Design review of a nanobody against a HIT family protein

The surface covered by this nanobody, on a HIT family protein from a Gammaproteobacteria bacterium, comprised a helix bearing hydrophobic side chains, parts of nearby strands, and loops containing several histidines. All effects on binding described here, like the structures themselves, came from computational prediction and were not measured in a laboratory.

Target sequence: MVSESIFYSFKKFYENEFFFALRDGYPVTPLHTLIVPQRHIISYFELNPVEHQNLFPFLERQKNKILSEDPSVTAFNIGINDGPDAGRSVHHLHIHLIPRRPGDIENPQGGVRGVIPSKQKYTKKDLKK

Starting binder sequence: QVQLQESGGGLVQAGGSLRLSCTTSGFTSSIKLLSWFRQAPGEEREFVGAILVSFGLTDYADSVKGRFTISRDNAKNTFYLQMNSLKTEDTAVYYCAASTSDFADPDKAEDYDYWGQGTQVTVSS

Backbone model:
């Protein structure tokens, strides 16, 4: 019965032949963006070569749009929950583009290492391993 | 294994506001879509709006856009339909519905497996 991805029915603010962009409704930070392929694939590793070639320009366009809309943005985390054990909640590939700003957390060092919260920062003990 | 219970219906004057609640229980973490439908006497069930639960993305029927808003409480077990600028044609029984599937048609009643019993909203002129 379902002919299209659950994401496609929701408001897209930008799209081209390969990808569309949505604002996350529960943003990690303001302007948190989801980038979704038009083709209903599940995993980042299912992207075909043309999609791969077009992903970077699409991401870069969205980054620049965010910077234009909010000049306080100084950084981004970019990530994919590729698999249920990585926290995927909808079975259509979506790339998170998360804007970061000075002071949005006290100690941001480590970035994406924080997917395991106790491992976001490493100590001298971790380095000796 | 999801249960839904609506509340908050009633009689309201045209131009007024009303907030409906949909309390969820059971395996609520499996809910992908939560939507509101309505049915007036002698009419087919009509899509009102939906939320993609994990992402807070919403979509609405054209007849209610700008007047109705779907939201969720902080405890994440209750969804709301805030109805503003009510019109007599909004009179209906309102149902919340949930799907645990990734299928893509939030406006299709047949794609929802779990339904509340409905709450009556009556808008007087």
């Amino acid at each position: 019965m379902v002919s299209e991805s659950i994401f496609y029915s929701f408001k897209k603010f930008y799209e081209n032949e390969f990808f569309f962009a949505l604002r996350d409704g529960y943003p990690v930070t303001p302007l948190h963006t989801l980038i979704v392929p038009q083709r209903h694939i599940i995993s980042y590793f299912e992207l075909n070569p043309v999609e791969h070639q077009n992903l970077f320009p699409f991401l870069e366009r969205q980054k620049n749009k965010i910077l234009s809309e909010d000049p306080s943005v100084t950084a981004f985390n970019i990530g994919i929950n590729d698999g249920p054990d990585a926290g995927r909640s909808v079975h259509h590939l979506h790339i998170h583009l998360i804007p970061r700003r000075p002071g949005d957390i006290e100690n941001p060092q480590g970035g994406v290492r924080g997917v395991i919260p106790s491992k976001q920062k490493y100590t001298k003990k971790d380095l000796k391993k | 294994q999801v249960q839904l219970q609506e509340s908050g219906g009633g009689l309201v004057q045209a131009g007024g506001s009303l907030r409906l609640s949909c309390t969820t229980s059971g395996f609520t973490s499996s809910i992908k879509l939560l939507s509101w439908f309505r049915q007036a006497p002698g009419e087919e069930r009509e899509f009102v709006g939906a939320i993609l639960v994990s992402f807070g993305l919403t979509d609405y029927a054209d007849s209610v856009k700008g007047r109705f808003t779907i939201s969720r409480d902080n405890a994440k077990n209750t969804f709301y339909l805030q109805m503003n600028s009510l019109k007599t044609e909004d009179t209906a029984v309102y149902y919340c519905a949930a799907s645990t599937s990734d299928f893509a048609d939030p406006d299709k009643a047949e794609d929802y497996d779990y339904w509340g019993q409905g709450t009556q909203v009556t808008v007087s002129s």

Residues were numbered sequentially along each chain, without an antibody numbering scheme. Every mutation was made in the binder, on the current lead, which was initially the starting design.

The first mutant combined I51V in CDR2 with D102F in CDR3. I51 had grazed target F10 and Y26, while D102 had rested against target H91 and hydrogen-bonded to its backbone and side chain. For this binder, the pair was predicted to hinder binding. No reliable bound arrangement emerged. Phenylalanine cannot replace a carboxylate's hydrogen bonds, a plausible cause, although I51V may have contributed.

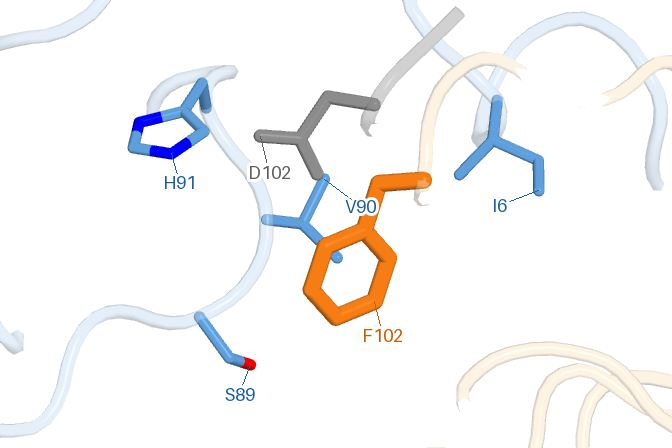
D102F is shown near target I6, S89, V90 and H91, with the old side chain gray, the new one orange and target residues blue. Only one of the repeated predictions is pictured each time, with dashes for its possible hydrogen bonds; the text goes by what most predictions agree on, which may be fewer bonds.

A104G and D105S altered CDR3, where A104 had lightly touched target I6 and D105 had brushed target S9. So edited, the binder was expected to bind more strongly, and it became the current lead. G104 formed a backbone-to-backbone hydrogen bond with target E4, while S105 only skimmed target I6 and S9. Binder L52 gained packing against target V90, and binder L33 and P106 lost theirs against target F10. Glycine's flexibility may have allowed the new bond, but the two mutations were not separated.

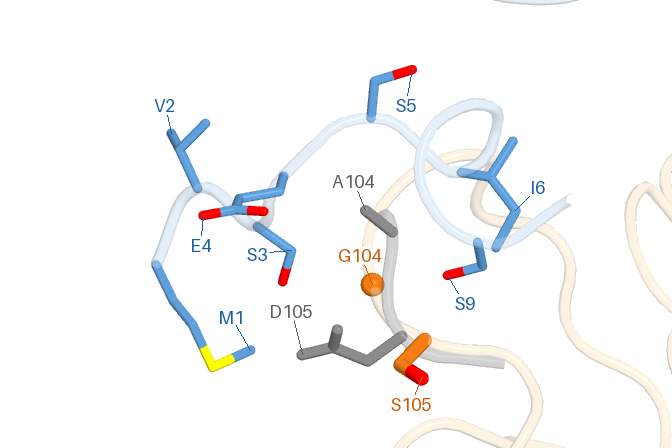
A104G and D105S appear beside target M1 through I6 and S9.

F103L replaced a CDR3 ring that had lain against target S3 and H40. This variant gained predicted affinity and took over as the current lead. Leucine kept only the contact with target S3. A smaller side chain may have fitted more comfortably, though the contacts alone did not explain the gain.

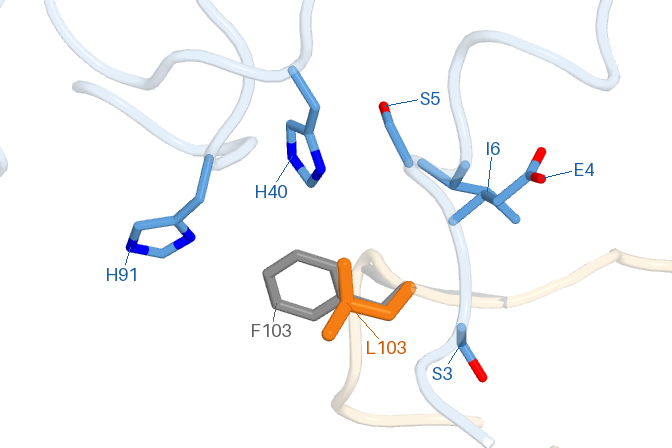
F103L is shown with target S3 through I6, H40 and H91.

K32N and G104L changed two hydrogen-bonding residues: K32 in CDR1 had bonded to the backbone of target S89, and G104 to that of target E4. With these mutations, computed affinity fell. N32 preserved its bond, whereas L104 lost its own and merely grazed target I6, against which binder D102 now packed. The missing bond suggested position 104 as the likelier cause.

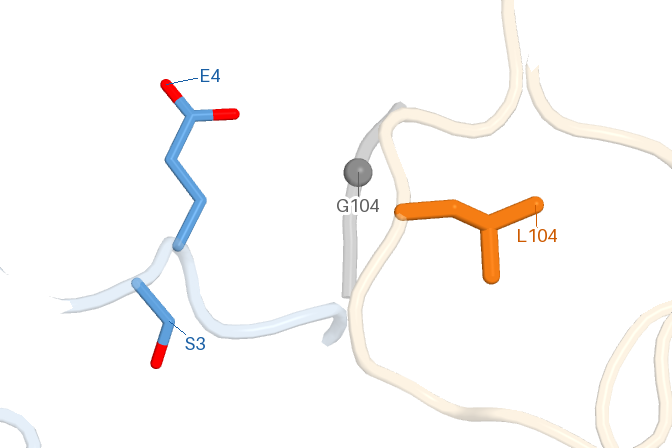
G104L is drawn next to target S3 and E4.

G104R, made alone, replaced the same glycine that had bonded to target E4. The mutation hindered modelled binding. The bond disappeared again and R104 made only slight contact with target I6, although binder P106 gained packing there. Alanine, leucine and arginine all lacked this bond, suggesting that it needed glycine's backbone freedom or small size.

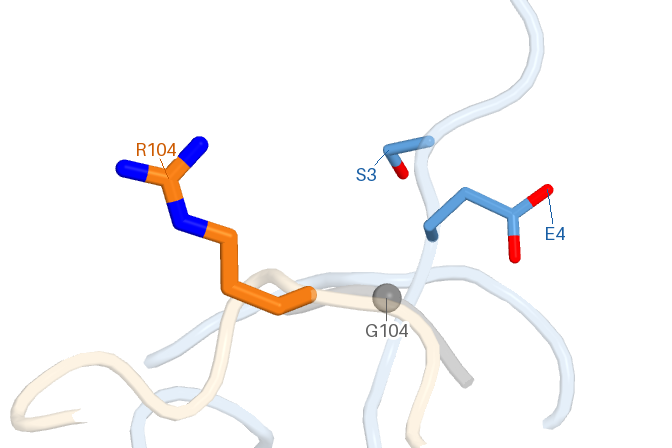
G104R appears alongside target S3 and E4.

S105P and P106I moved a proline one place earlier in CDR3. S105 had skimmed target I6 and S9, and P106 had rested on target S9. Edited this way, the binder was predicted to bind more strongly, and both mutations joined the current lead. P105 lightly touched target E4 and S9, while I106 packed against target I6, S9 and F10. Isoleucine probably covered the hydrophobic helix better and proline may have steadied the loop, but their shares remained unknown.

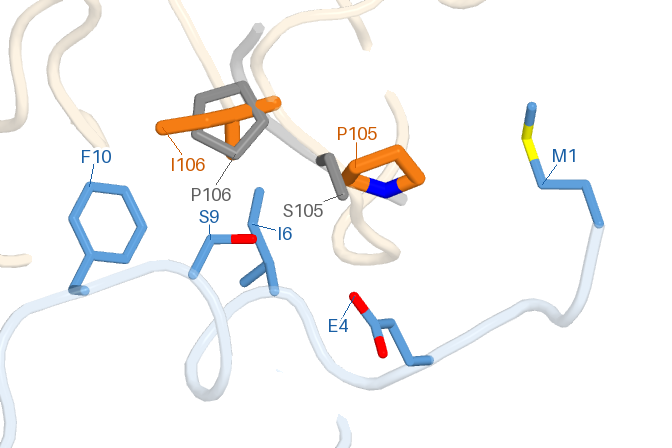
S105P and P106I are shown among target M1, E4, I6, S9 and F10.

I51L exchanged a CDR2 residue that had just reached target Y26 for its isomer. The variant roughly kept its predicted affinity, and the current lead retained isoleucine. L51 made the same marginal contact, consistent with a conservative change at the edge of the interface.

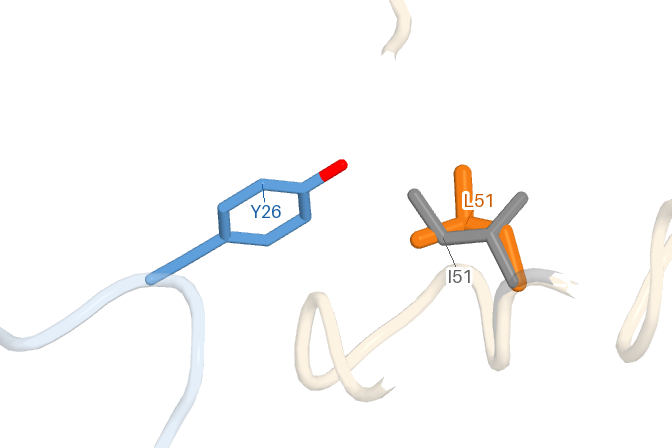
I51L is drawn beside target Y26.

K32N was next paired with G56K. K32 had bonded to the backbone of target S89, and G56 in CDR2 had brushed target G25 and Y26. With the binder so modified, computed affinity fell sharply. K56 pressed against both of those loop residues, and N32 lost the bond to target S89. Since asparagine had kept that bond earlier, the added bulk at position 56 may have displaced the binder.

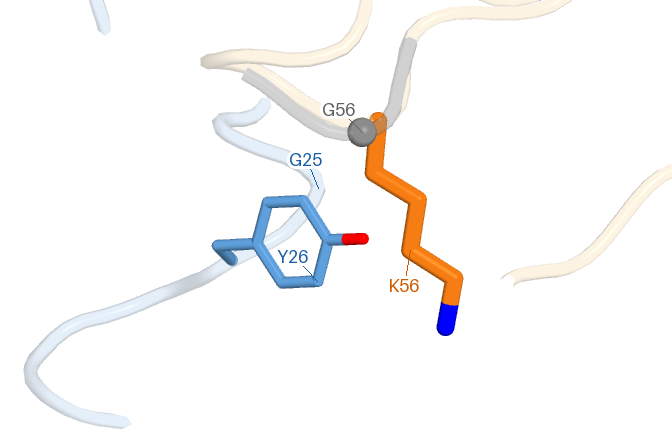
G56K is shown with target G25 and Y26.

S54W and F55L changed neighbours in CDR2. S54 had grazed target Y26 and S89, while F55 had nestled among target F7, L34, V90 and H94 and made backbone hydrogen bonds with target G25 and Y26. The combination was predicted to hinder binding. L55 kept the bonds but no longer packed against target L34 or H94. W54 settled on target S89, and the backbone of binder V53 gained a bond to target Y26. These additions apparently could not offset a less completely filled pocket, though tryptophan may have carried its own cost.

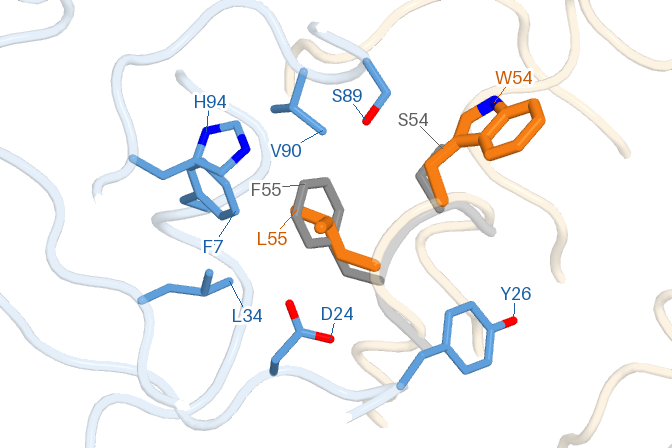
S54W and F55L appear with target F7, D24, Y26, L34, S89, V90 and H94.

L52V and G56N came together. L52 had packed against target I6, F7 and F10, and G56 had lightly touched target G25 and Y26. After these mutations, the binder was expected to bind far less strongly. It could not be placed on the target with confidence. Valine may have been too short to reach the helix, or asparagine may have disturbed a turn suited to glycine.

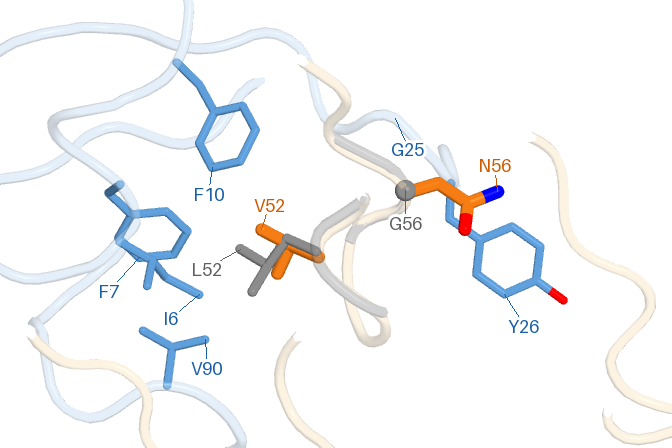
L52V and G56N are shown near target I6, F7, F10, G25, Y26 and V90.

S54V accompanied D102I. S54 had skimmed target Y26 and S89. In the current lead, D102 had packed against target V90 and H91, bonded to the backbone and side chain of that histidine, and shared a backbone hydrogen bond with target I6. The variant lost much of its predicted affinity. No dependable complex was obtained, but removing the aspartate's polar interactions seemed a likelier cause than altering the peripheral serine.

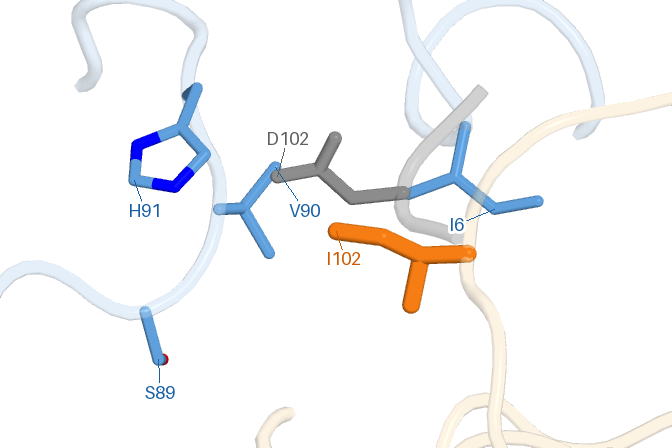
D102I is drawn with target I6, S89, V90 and H91.

D102V and I106A replaced the aspartate bonded to target H91 and the isoleucine covering target I6, S9 and F10. With this modification, modelled affinity dropped steeply. The binder's position was too uncertain to assign contacts. Weakening a polar anchor and a hydrophobic patch together could account for the result.

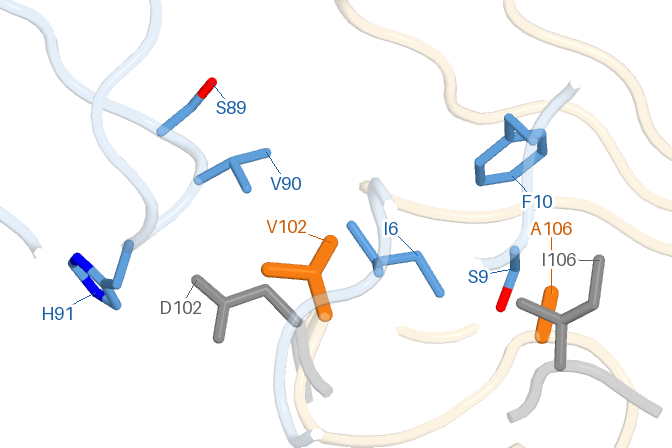
D102V and I106A appear among target I6, S9, F10, S89, V90 and H91.

G56H and D102M changed the glycine bordering target G25 and Y26 and the aspartate at target H91. For this binder, they were predicted to hinder binding severely. H56 packed against target G25 and Y26. M102 kept the backbone bond to target I6 and the packing on target V90 but lost its interactions with target H91, and binder K32 lost its bond to target S89. That bond had also vanished in the mutant carrying G56K, so crowding at position 56 may have compounded the loss at 102.

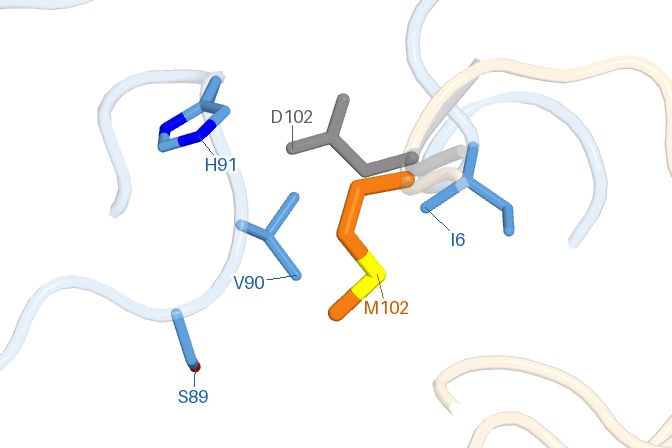
D102M is shown beside target I6, S89, V90 and H91.

D102S changed only the aspartate that had engaged target I6, V90 and H91. With serine there, the binder was expected to bind less strongly. S102 retained the bonds to the backbones of target I6 and H91 and the contact with target V90, while binder K32 gained packing on target S89. The packing against target H91 and the bond to its side chain were gone. Serine's short, neutral hydroxyl apparently replaced only part of what the carboxylate provided.

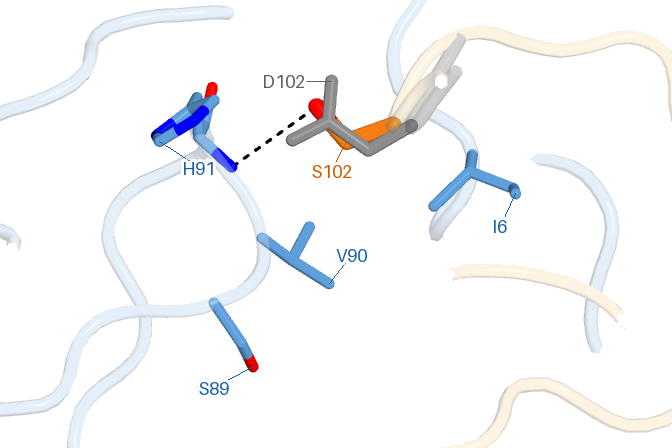
D102S appears next to target I6, S89, V90 and H91.

V53P and F55W altered a valine that had grazed target Y26 and the phenylalanine seated among target F7, L34, V90 and H94. This variant suffered a large loss of predicted affinity. No trustworthy binding geometry emerged. Tryptophan may have been too big for the pocket, or proline may have distorted CDR2.

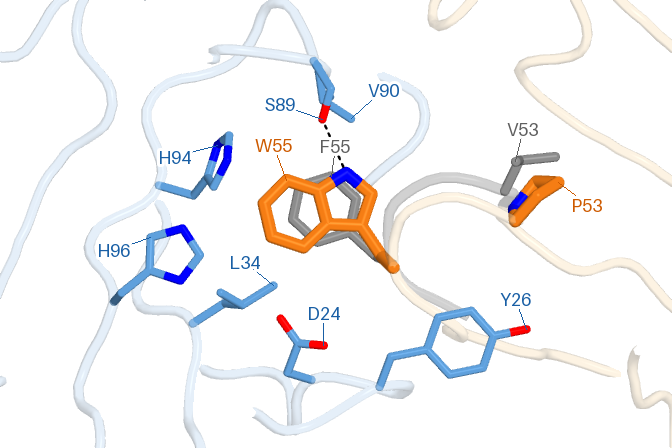
V53P and F55W are drawn with target D24, Y26, L34, S89, V90, H94 and H96.

S54I and T58F replaced two small polar residues in CDR2, the first having brushed target Y26 and S89 and the second target F10. With these changes, computed affinity fell. Both positions kept their faint contacts, and I54 added another with target V90. The contacts offered no clear explanation, though the larger hydrophobic groups may have remained poorly buried.

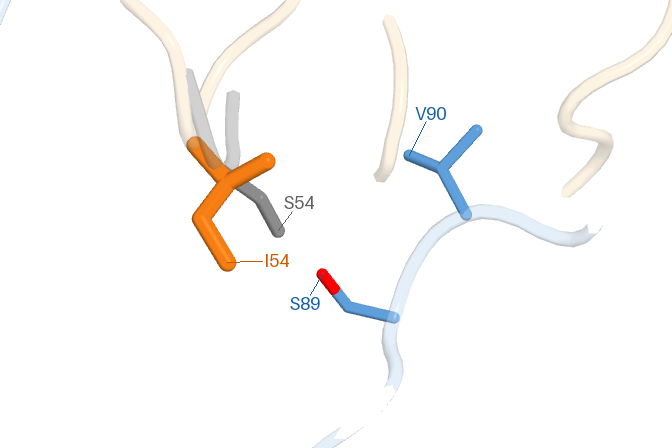
S54I is shown near target S89 and V90.

L103F restored the starting residue where leucine had rested against target S3. The reversal was predicted to hinder binding, so leucine stayed. F103 packed against both target S3 and H40, as it had originally. Leucine was thus preferred in two backgrounds despite touching less of the target, for reasons the contacts did not reveal.

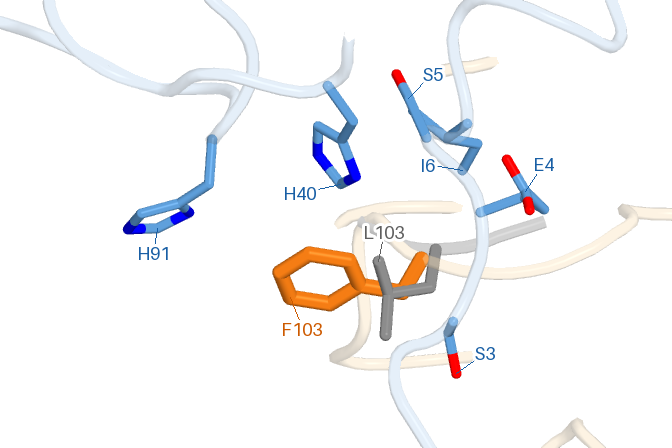
L103F appears with target S3 through I6, H40 and H91.

The best design overall carried F103L, A104G, D105P (by way of serine) and P106I, all in CDR3. It ranked far above the start in predicted binding, and its interface was modelled with confidence.

Final binder sequence: QVQLQESGGGLVQAGGSLRLSCTTSGFTSSIKLLSWFRQAPGEEREFVGAILVSFGLTDYADSVKGRFTISRDNAKNTFYLQMNSLKTEDTAVYYCAASTSDLGPIDKAEDYDYWGQGTQVTVSS

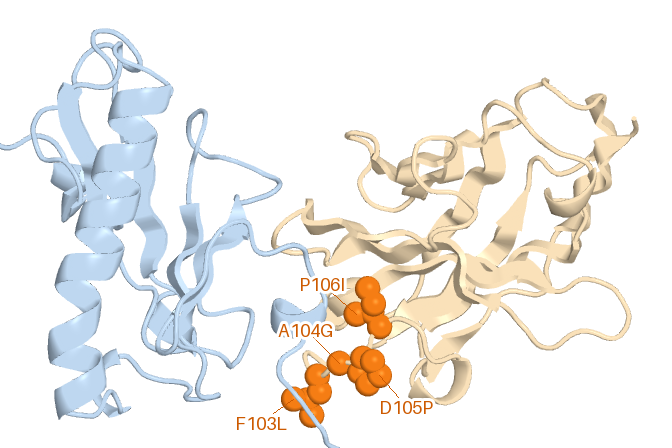
The whole final complex is shown with the target pale blue, the binder pale orange and side chains that differ from the start as orange spheres.

The predictions favored a binder that combined hydrophobic cover with precise hydrogen bonding. Binder L33, L52, L57 and I106 together covered the helix face formed by target I6, F7 and F10, with binder D59 also resting on target F10. Binder F55 filled the pocket lined by target F7, L34, V90 and H94, while its backbone bonded to target G25 and Y26. The preferred polar contacts came from binder D102 at target H91, K32 at the backbone of target S89, and G104 at the backbone of target E4. Leucine at 103 and proline at 105 completed the favored loop.

The clearest things to avoid, each supported by a single mutation, were serine at binder position 102, phenylalanine at 103 and arginine at 104. With less certainty, the paired mutations argued against hydrophobic replacements for binder D102, any side chain at 56, resizing F55, shortening L52 or I106, and adding hydrophobic bulk at 54 or 58. More contact did not by itself mean stronger predicted binding on this surface.